# Substitutions in a nanobody against Nudix hydrolase 18

The target is avian Nudix hydrolase 18.

Target sequence: MGEAPAAELDAVLGGGGWDVGANFEGPPPPTGPVRLGRNACYVVLAVLFNEEDEVLLVQEAKAECRGRWYLPAGRMEPGEGIVAAMRREVKEETGLECQPLSLLALEERGPAWIRFAFLARPTGPPDGHWCPL

Starting nanobody, numbered sequentially like the target: QVQLQESGGGLVQPGGSLRLSCAASGSIVSDYDVGWYRQAPGKQREPVAISVSEVILVYAEPVKGRFTISRDNAQNKVYLQMNSLKPEDTAVYYCWLFDPPEDEASWGQGTQVTVSS

Predicted complex (target, then binder):
Amino acid sequence: MGEAPAAELDAVLGGGGWDVGANFEGPPPPTGPVRLGRNACYVVLAVLFNEEDEVLLVQEAKAECRGRWYLPAGRMEPGEGIVAAMRREVKEETGLECQPLSLLALEERGPAWIRFAFLARPTGPPDGHWCPL
Amino acid sequence: QVQLQESGGGLVQPGGSLRLSCAASGSIVSDYDVGWYRQAPGKQREPVAISVSEVILVYAEPVKGRFTISRDNAQNKVYLQMNSLKPEDTAVYYCWLFDPPEDEASWGQGTQVTVSS
Repeated sequence: MGEAPAAELDAVLGGGGWDVGANFEGPPPPTGPVRLGRNACYVVLAVLFNEEDEVLLVQEAKAECRGRWYLPAGRMEPGEGIVAAMRREVKEETGLECQPLSLLALEERGPAWIRFAFLARPTGPPDGHWCPL
Repeated sequence: QVQLQESGGGLVQPGGSLRLSCAASGSIVSDYDVGWYRQAPGKQREPVAISVSEVILVYAEPVKGRFTISRDNAQNKVYLQMNSLKPEDTAVYYCWLFDPPEDEASWGQGTQVTVSS
């Protein structure tokens, strides 16, 4: 840790190596297979832009969240592909079919919770499932 | 328990600027999705800007290009920079934090922004 950089450089130049003093320990992995809905949660989230570059938000129906508009999102179900999950959540919450365009971000929060954020384009008009602003 | 306190509101002339600040306690802002919502008299509360984690920034169409959401993780604060203000921006502005794993949201008490001649 407090070794001078010259010692590390000498090791590399001599064809050896050097000790990395970083601590890479993390929480222990699950002891069995990853199982969505039991010991792991994958969440999909969609950023939908229409032809006017407007983003689609949905309103939460729960009373404690009244007035909250957020991006379409939900949990991936066991046996479901991640893109299929994104399309399903968008359809369930907005009534829209969509075309996935790219993965914008992947975020891990704590062990076994991962969110996949997609960029997508709607392919039809809303059928009235979401609440207006 | 998460507690949110907005500040920086006030009276401003059209075309002016304000910077809203939201101080969070009982939480670490970097662990949340964050946002600003507003509510004009007689209207429903509407989103203004949402930061999904720190990488995806989404703005309501009426404020796009004029408002910027940002965070200061060192001070545990969220900001809304509001430029080119219009009378239609008059509202109470609320800070919002969302914890996606727990599906839980927290709201501030709001700060009044009034844009008038």

All structures and outcomes here are computed, not measured by experiment.

## Step 1: Y32F, V58A and A105V

In the binder, Y32 (CDR1) grazes target R109, V58 (CDR2) rests against target V55, and A105 (CDR3) grazes target R68. Following these substitutions, the complex is predicted to be less stable, so the starting design remains the running best.

F32 still grazes R109 and V105 gains contact with R68, but A58 hardly reaches V55. Lost hydrophobic bulk at 58 is a plausible cost.

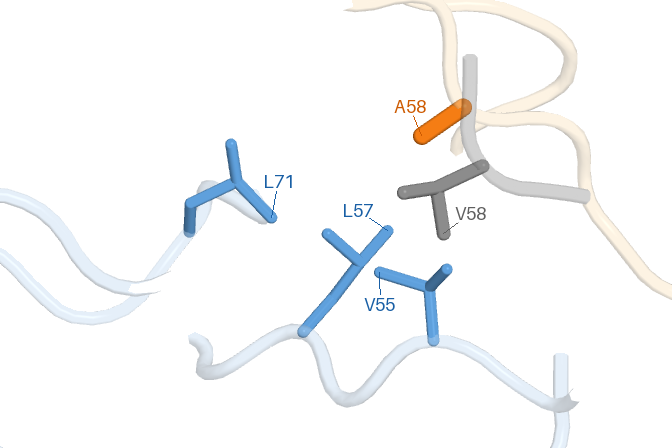
V58A beside target V55, L57 and L71, with the old side chain gray, the new one orange and target residues blue. In every panel, a dashed line is a polar contact in that particular model; the discussion ignores those that don't recur across predictions.

## Step 2: V52E, W96E and F98Y

Binder V52 (CDR2) lightly contacts target L45, Y70, L71 and R115, while W96 and F98 (CDR3) lie against target R68 and Y70. The variant's engagement with the target likely fades, and it is dropped.

No reliable binding pose emerges. A charge near leucines and the loss of a large ring could each be responsible.

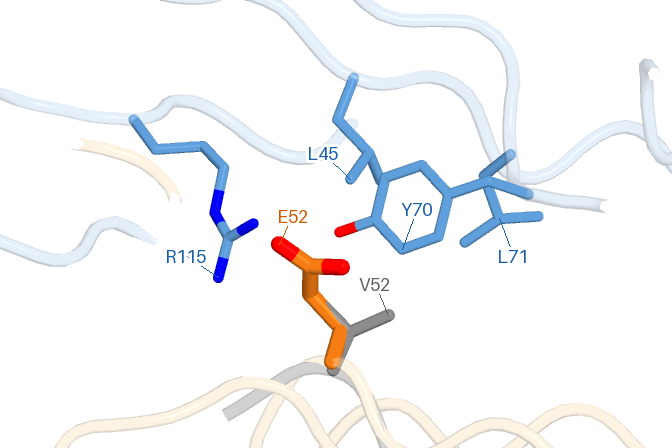
V52E laid onto the earlier design's pose, with target L45, Y70, L71 and R115.

## Step 3: I50F

Binder I50 (CDR2) sits against target Y70. Carrying I50F, the binder is expected to attach more firmly, and this becomes the running best.

F50 contacts both Y70 and target L57. Binder D33 also settles against Y70, although F98 loses target R68. The larger ring probably bridges two nonpolar surfaces that isoleucine cannot span.

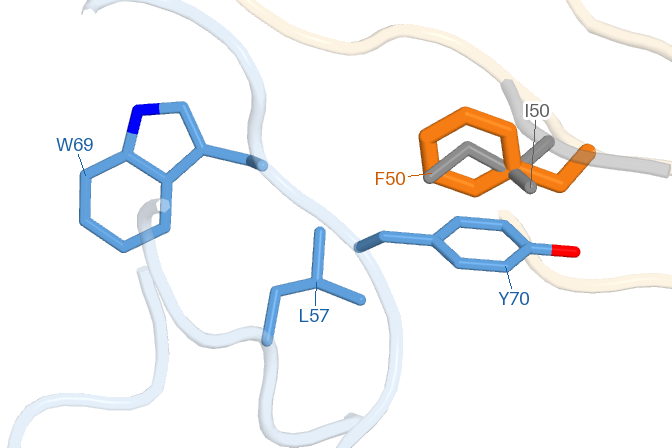
I50F with target L57, W69 and Y70.

## Step 4: P101M

Binder P101 (CDR3) leans on target R109 and W113. The modelled interaction is essentially unaffected by P101M, so the running best stands.

M101 meets the same two residues, suggesting that either nonpolar side chain covers this surface adequately.

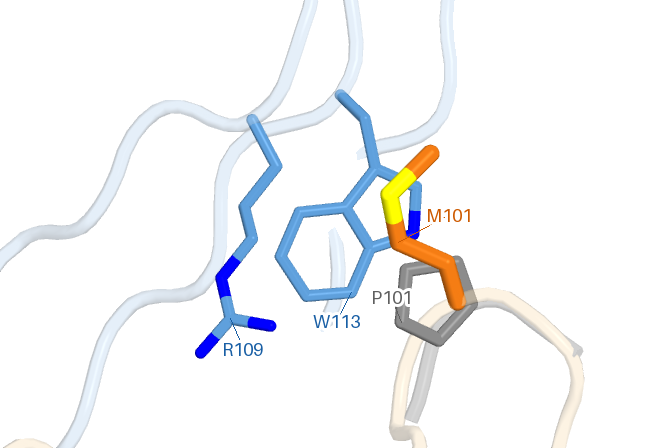
P101M with target R109 and W113.

## Step 5: V52L

In the running best, binder V52 nestles against target L45 and Y70. Following V52L, the computed complex is less stable, and valine stays.

L52 keeps L45 but trades Y70 for target L71. Both side chains are hydrophobic, so shape probably matters here, with compact valine fitting better.

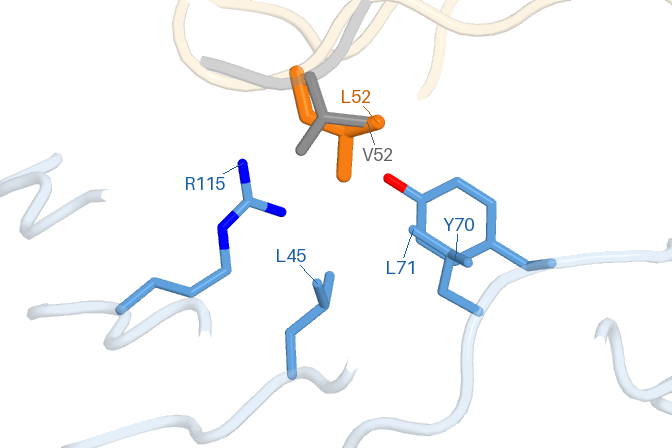
V52L with target L45, Y70, L71 and R115.

## Step 6: D31F, S53M and A105D

Binder D31 (CDR1) hydrogen-bonds through its backbone to target R109, S53 (CDR2) hydrogen-bonds to target E107, and A105 grazes target R68. The variant's engagement likely intensifies, and all three substitutions enter the running best.

F31 keeps the backbone bond, and D105 forms a salt bridge with R68. M53 spreads across target strand residues A105, L106, E107, R115 and A117. Broader packing and the charge pair may both help, but their shares cannot be separated.

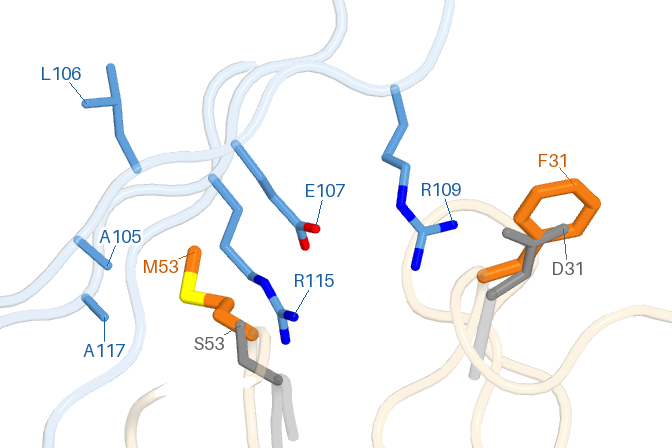
S53M and D31F with target A105, L106, E107, R109, R115 and A117.

## Step 7: V58W, Y59F and F98N

Binder V58 contacts target V55, Y59 (CDR2) brushes target V55 and L133, and F98 lies against target R68 and Y70. Carrying these substitutions, the binder is predicted to attach far less firmly, and they are discarded.

W58 reaches target V55 and L57, and binder D103 gains a salt bridge with R68. However, F59 has no lasting contact and N98 only skims R68. Removing the ring from Y70 may be costly, as may crowding at 58.

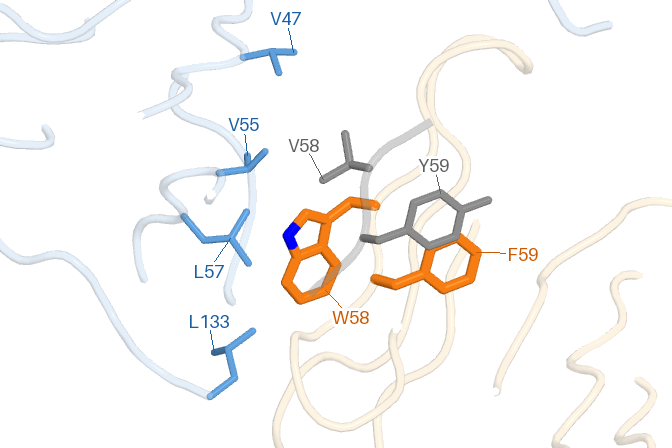
V58W and Y59F with target V47, V55, L57 and L133.

## Step 8: V29I

Binder V29 (CDR1) has no lasting contact with the target. The predicted interaction is about the same with V29I, which is not kept.

I29 makes no lasting contact either, so its extra carbon presumably adds nothing to the interface.

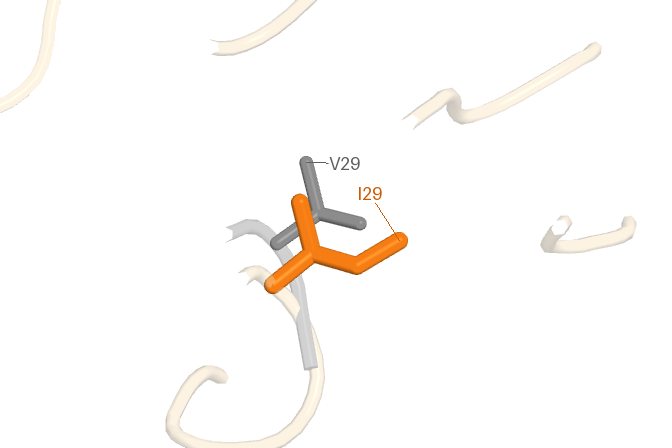
V29I, with no target residue close enough to draw.

## Step 9: Y32S, F50D and Y59S

Binder Y32 now has no stable target contact, F50 spans target L57 and Y70, and Y59 brushes target V55 and L133. Following these substitutions, the complex is predicted to be far less stable, and the running best stands.

The variant cannot be placed reliably on the target. Three rings disappear together, and aspartate against the nonpolar surface at 50 is a likely contributor.

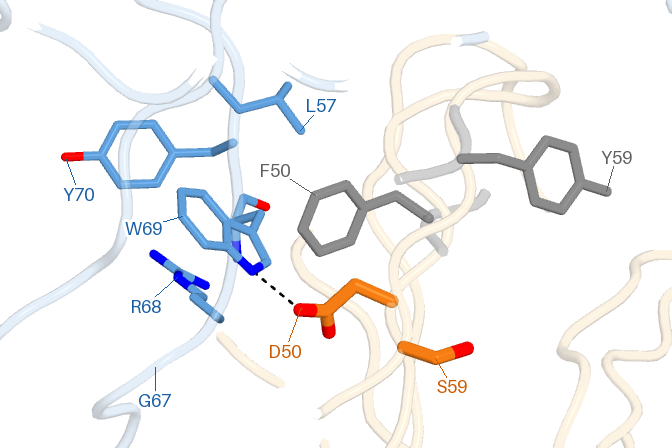
F50D and Y59S with target L57, G67, R68, W69 and Y70.

## Step 10: F50Y, V58P and Y59W

Binder F50 contacts target L57 and Y70, V58 rests on target V55, and Y59 skims target V55 and L133. The variant's engagement likely fades sharply, and it is set aside.

Y50 lies against target W69 and Y70 and hydrogen-bonds to the W69 backbone. W59 reaches target L57, and binder D103 pairs with target R68. P58, though, hardly meets V55, and binder I56 loses target L104. Proline, lacking a backbone NH, may distort this stretch of CDR2.

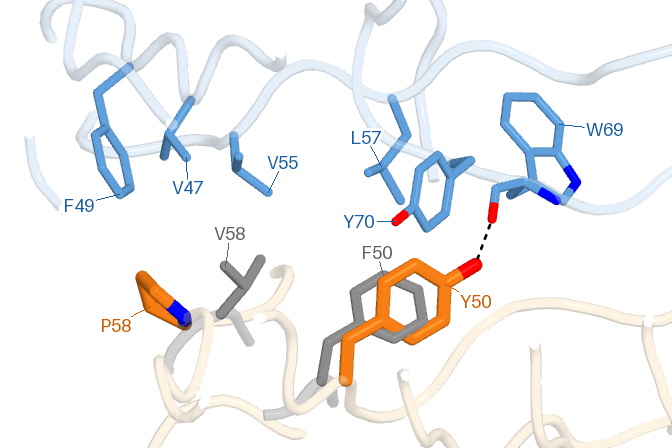
F50Y and V58P with target V47, F49, V55, L57, W69 and Y70.

## Step 11: E54S

Binder E54 (CDR2) makes no persistent target contact. Carrying E54S, the binder is expected to attach with about equal firmness, and glutamate stays.

S54 is likewise unengaged, so this charge appears to matter little.

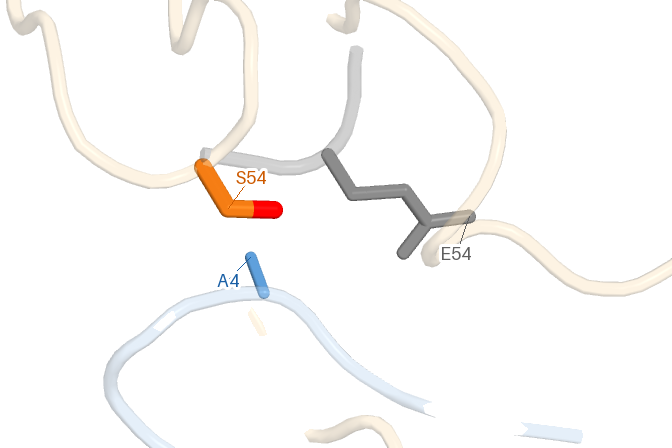
E54S with target A4.

## Step 12: Y32H

Binder Y32 has no stable contact with the target in the running best. The modelled interaction suffers with Y32H, and tyrosine is retained.

H32 has none either. Elsewhere, binder F31 loses its backbone bond to target R109 and F98 loses target Y70, while framework P47 gains target L133. Tyrosine may act indirectly, supporting the loops that make these contacts.

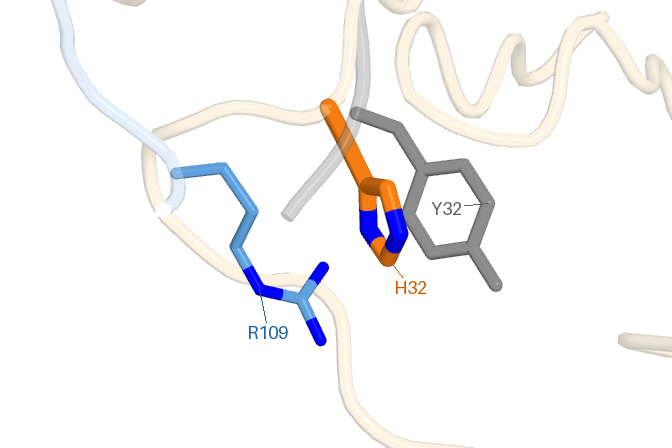
Y32H with target R109.

## Step 13: F50Y, Y59N and D103L

Binder F50 spans target L57 and Y70, Y59 brushes target V55 and L133, and D103 (CDR3) grazes target K62. Following these substitutions, the computed complex is less stable, so none is kept.

Y50 preserves both contacts and adds a hydrogen bond to the backbone of target W69. N59 only skims V55, and L103 has no lasting partner. The contacts do not clearly explain the decline.

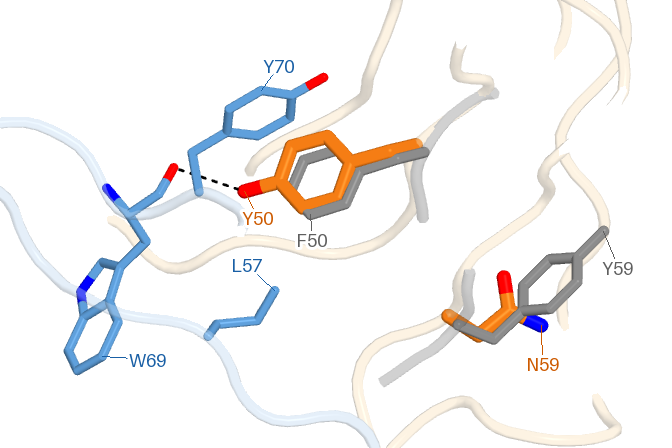
F50Y and Y59N with target L57, W69 and Y70.

## Step 14: D105E

Binder D105 forms a salt bridge with target R68. The D105E variant's engagement likely remains steady, and aspartate stays.

E105 keeps the bridge and also lies along R68. The negative charge seems to matter more than side-chain length.

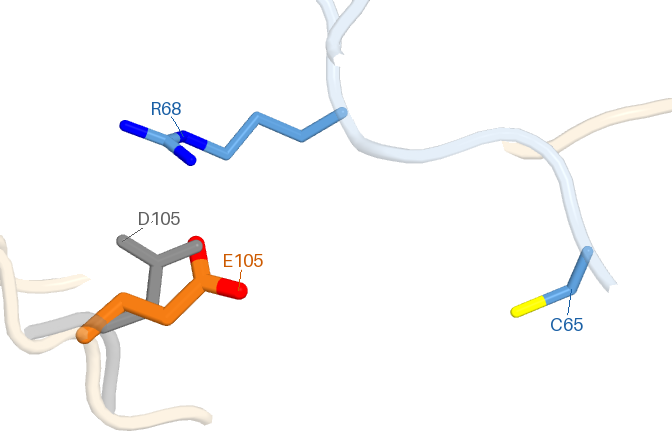
D105E with target C65 and R68.

## Step 15: L57H, V58L and P101M

Binder L57 (CDR2) has no lasting target contact, V58 rests on target V55, and P101 leans on target R109 and W113. Carrying these substitutions, the binder is predicted to attach more firmly, and all three join the running best.

L58 shifts onto target V47 and L71. H57 remains unengaged, M101 keeps proline's partners, and binder D99 loses a salt bridge with R109. Since P101M alone was neutral earlier, leucine's reach into a hydrophobic patch is a reasonable explanation, though it is not tested alone.

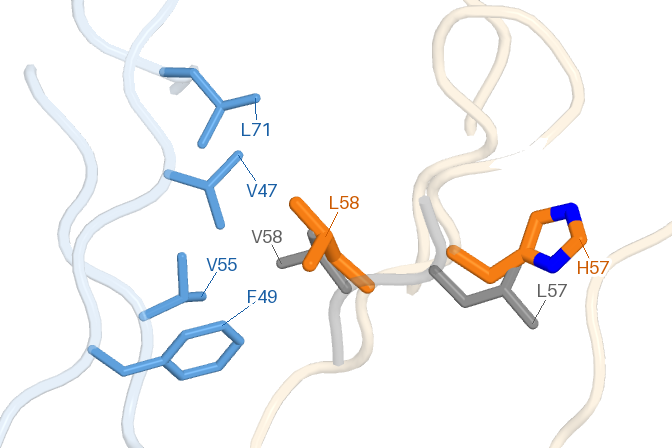
V58L and L57H with target V47, F49, V55 and L71.

## Step 16: F98D, M101F and D105S

Binder F98 lies against target Y70, M101 covers target R109 and W113, and D105 pairs with target R68. The predicted interaction suffers greatly with these substitutions, and the running best stands.

D98 takes over the R68 bridge while S105 only grazes that arginine, and F101 keeps methionine's partners. Binder V52 gains target L71, and D99 regains R109. Yet Y70 loses its contacts with binder positions 98, 33 and 50, including the D33 hydrogen bond. Salt bridges apparently cannot make up for this loss.

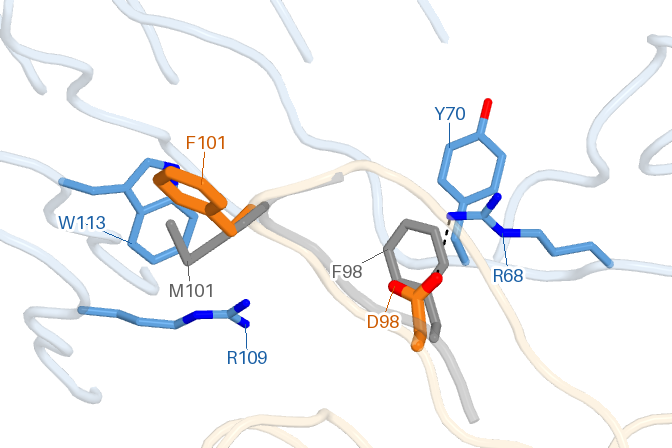
M101F and F98D with target R68, Y70, R109 and W113.

## Step 17: Y32M, V52D and V55I

Binder Y32 grazes target R109, V52 sits against target Y70, and V55 (CDR2) brushes target A105. Following these substitutions, the complex is predicted to be far less stable, and they are dropped.

No dependable pose is found. As in step 2, an acid enters largely nonpolar surroundings at 52, though replacing Y32 may also contribute.

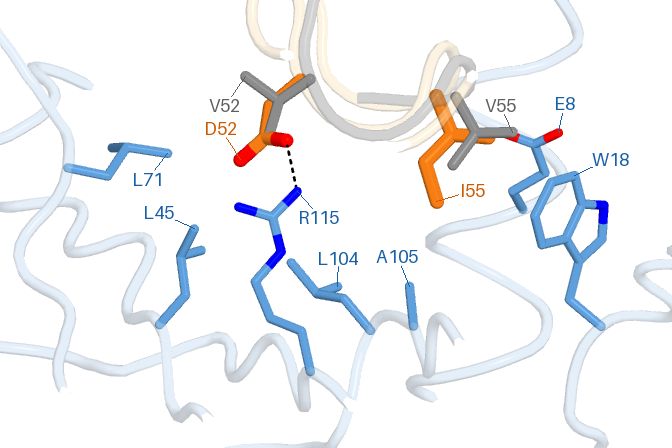
V52D and V55I laid out with target E8, W18, L45, L71, L104, A105 and R115.

## The final design

The overall best comes from step 15 and carries D31F, I50F, S53M, L57H, V58L, P101M and A105D. Its interface is modelled with confidence, and it is predicted to bind far better than the starting nanobody.

Final sequence: QVQLQESGGGLVQPGGSLRLSCAASGSIVSFYDVGWYRQAPGKQREPVAFSVMEVIHLYAEPVKGRFTISRDNAQNKVYLQMNSLKPEDTAVYYCWLFDPMEDEDSWGQGTQVTVSS

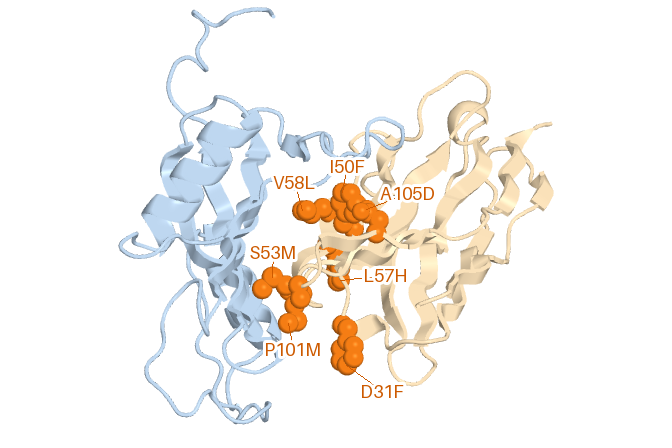
The whole final complex, with the target pale blue, the binder pale orange and side chains that differ from the start as orange spheres.

## What the predictions favor

The predictions favor enclosing target Y70 with aromatic binder residues F50, W96 and F98, compact V52, and a hydrogen bond from D33. On the neighbouring surface they favor flexible, nonpolar side chains: M53 across target residues 105–107, R115 and A117, I56 against target L104, and L58 against target V47 and L71. Binder P100 and either proline or methionine at 101 cover target R109 and W113.

Acids suit the target's basic residues: binder D33 pairs with R115, D103 with K62, and aspartate or glutamate at 105 with R68. Binder F31 bonds to target R109 through its backbone, while framework Y37 and K64 bond to the backbones of target W69 and D53.

The predictions argue against leucine at binder 52 and histidine at 32, each tested alone. Evidence from combined substitutions also discourages acids at 50, 52 and 96, tyrosine at 50, loss of the ring at 98, replacement of Y59, and alanine, proline or tryptophan at 58. The substitutions tried at 29 and 54 offer no predicted gain.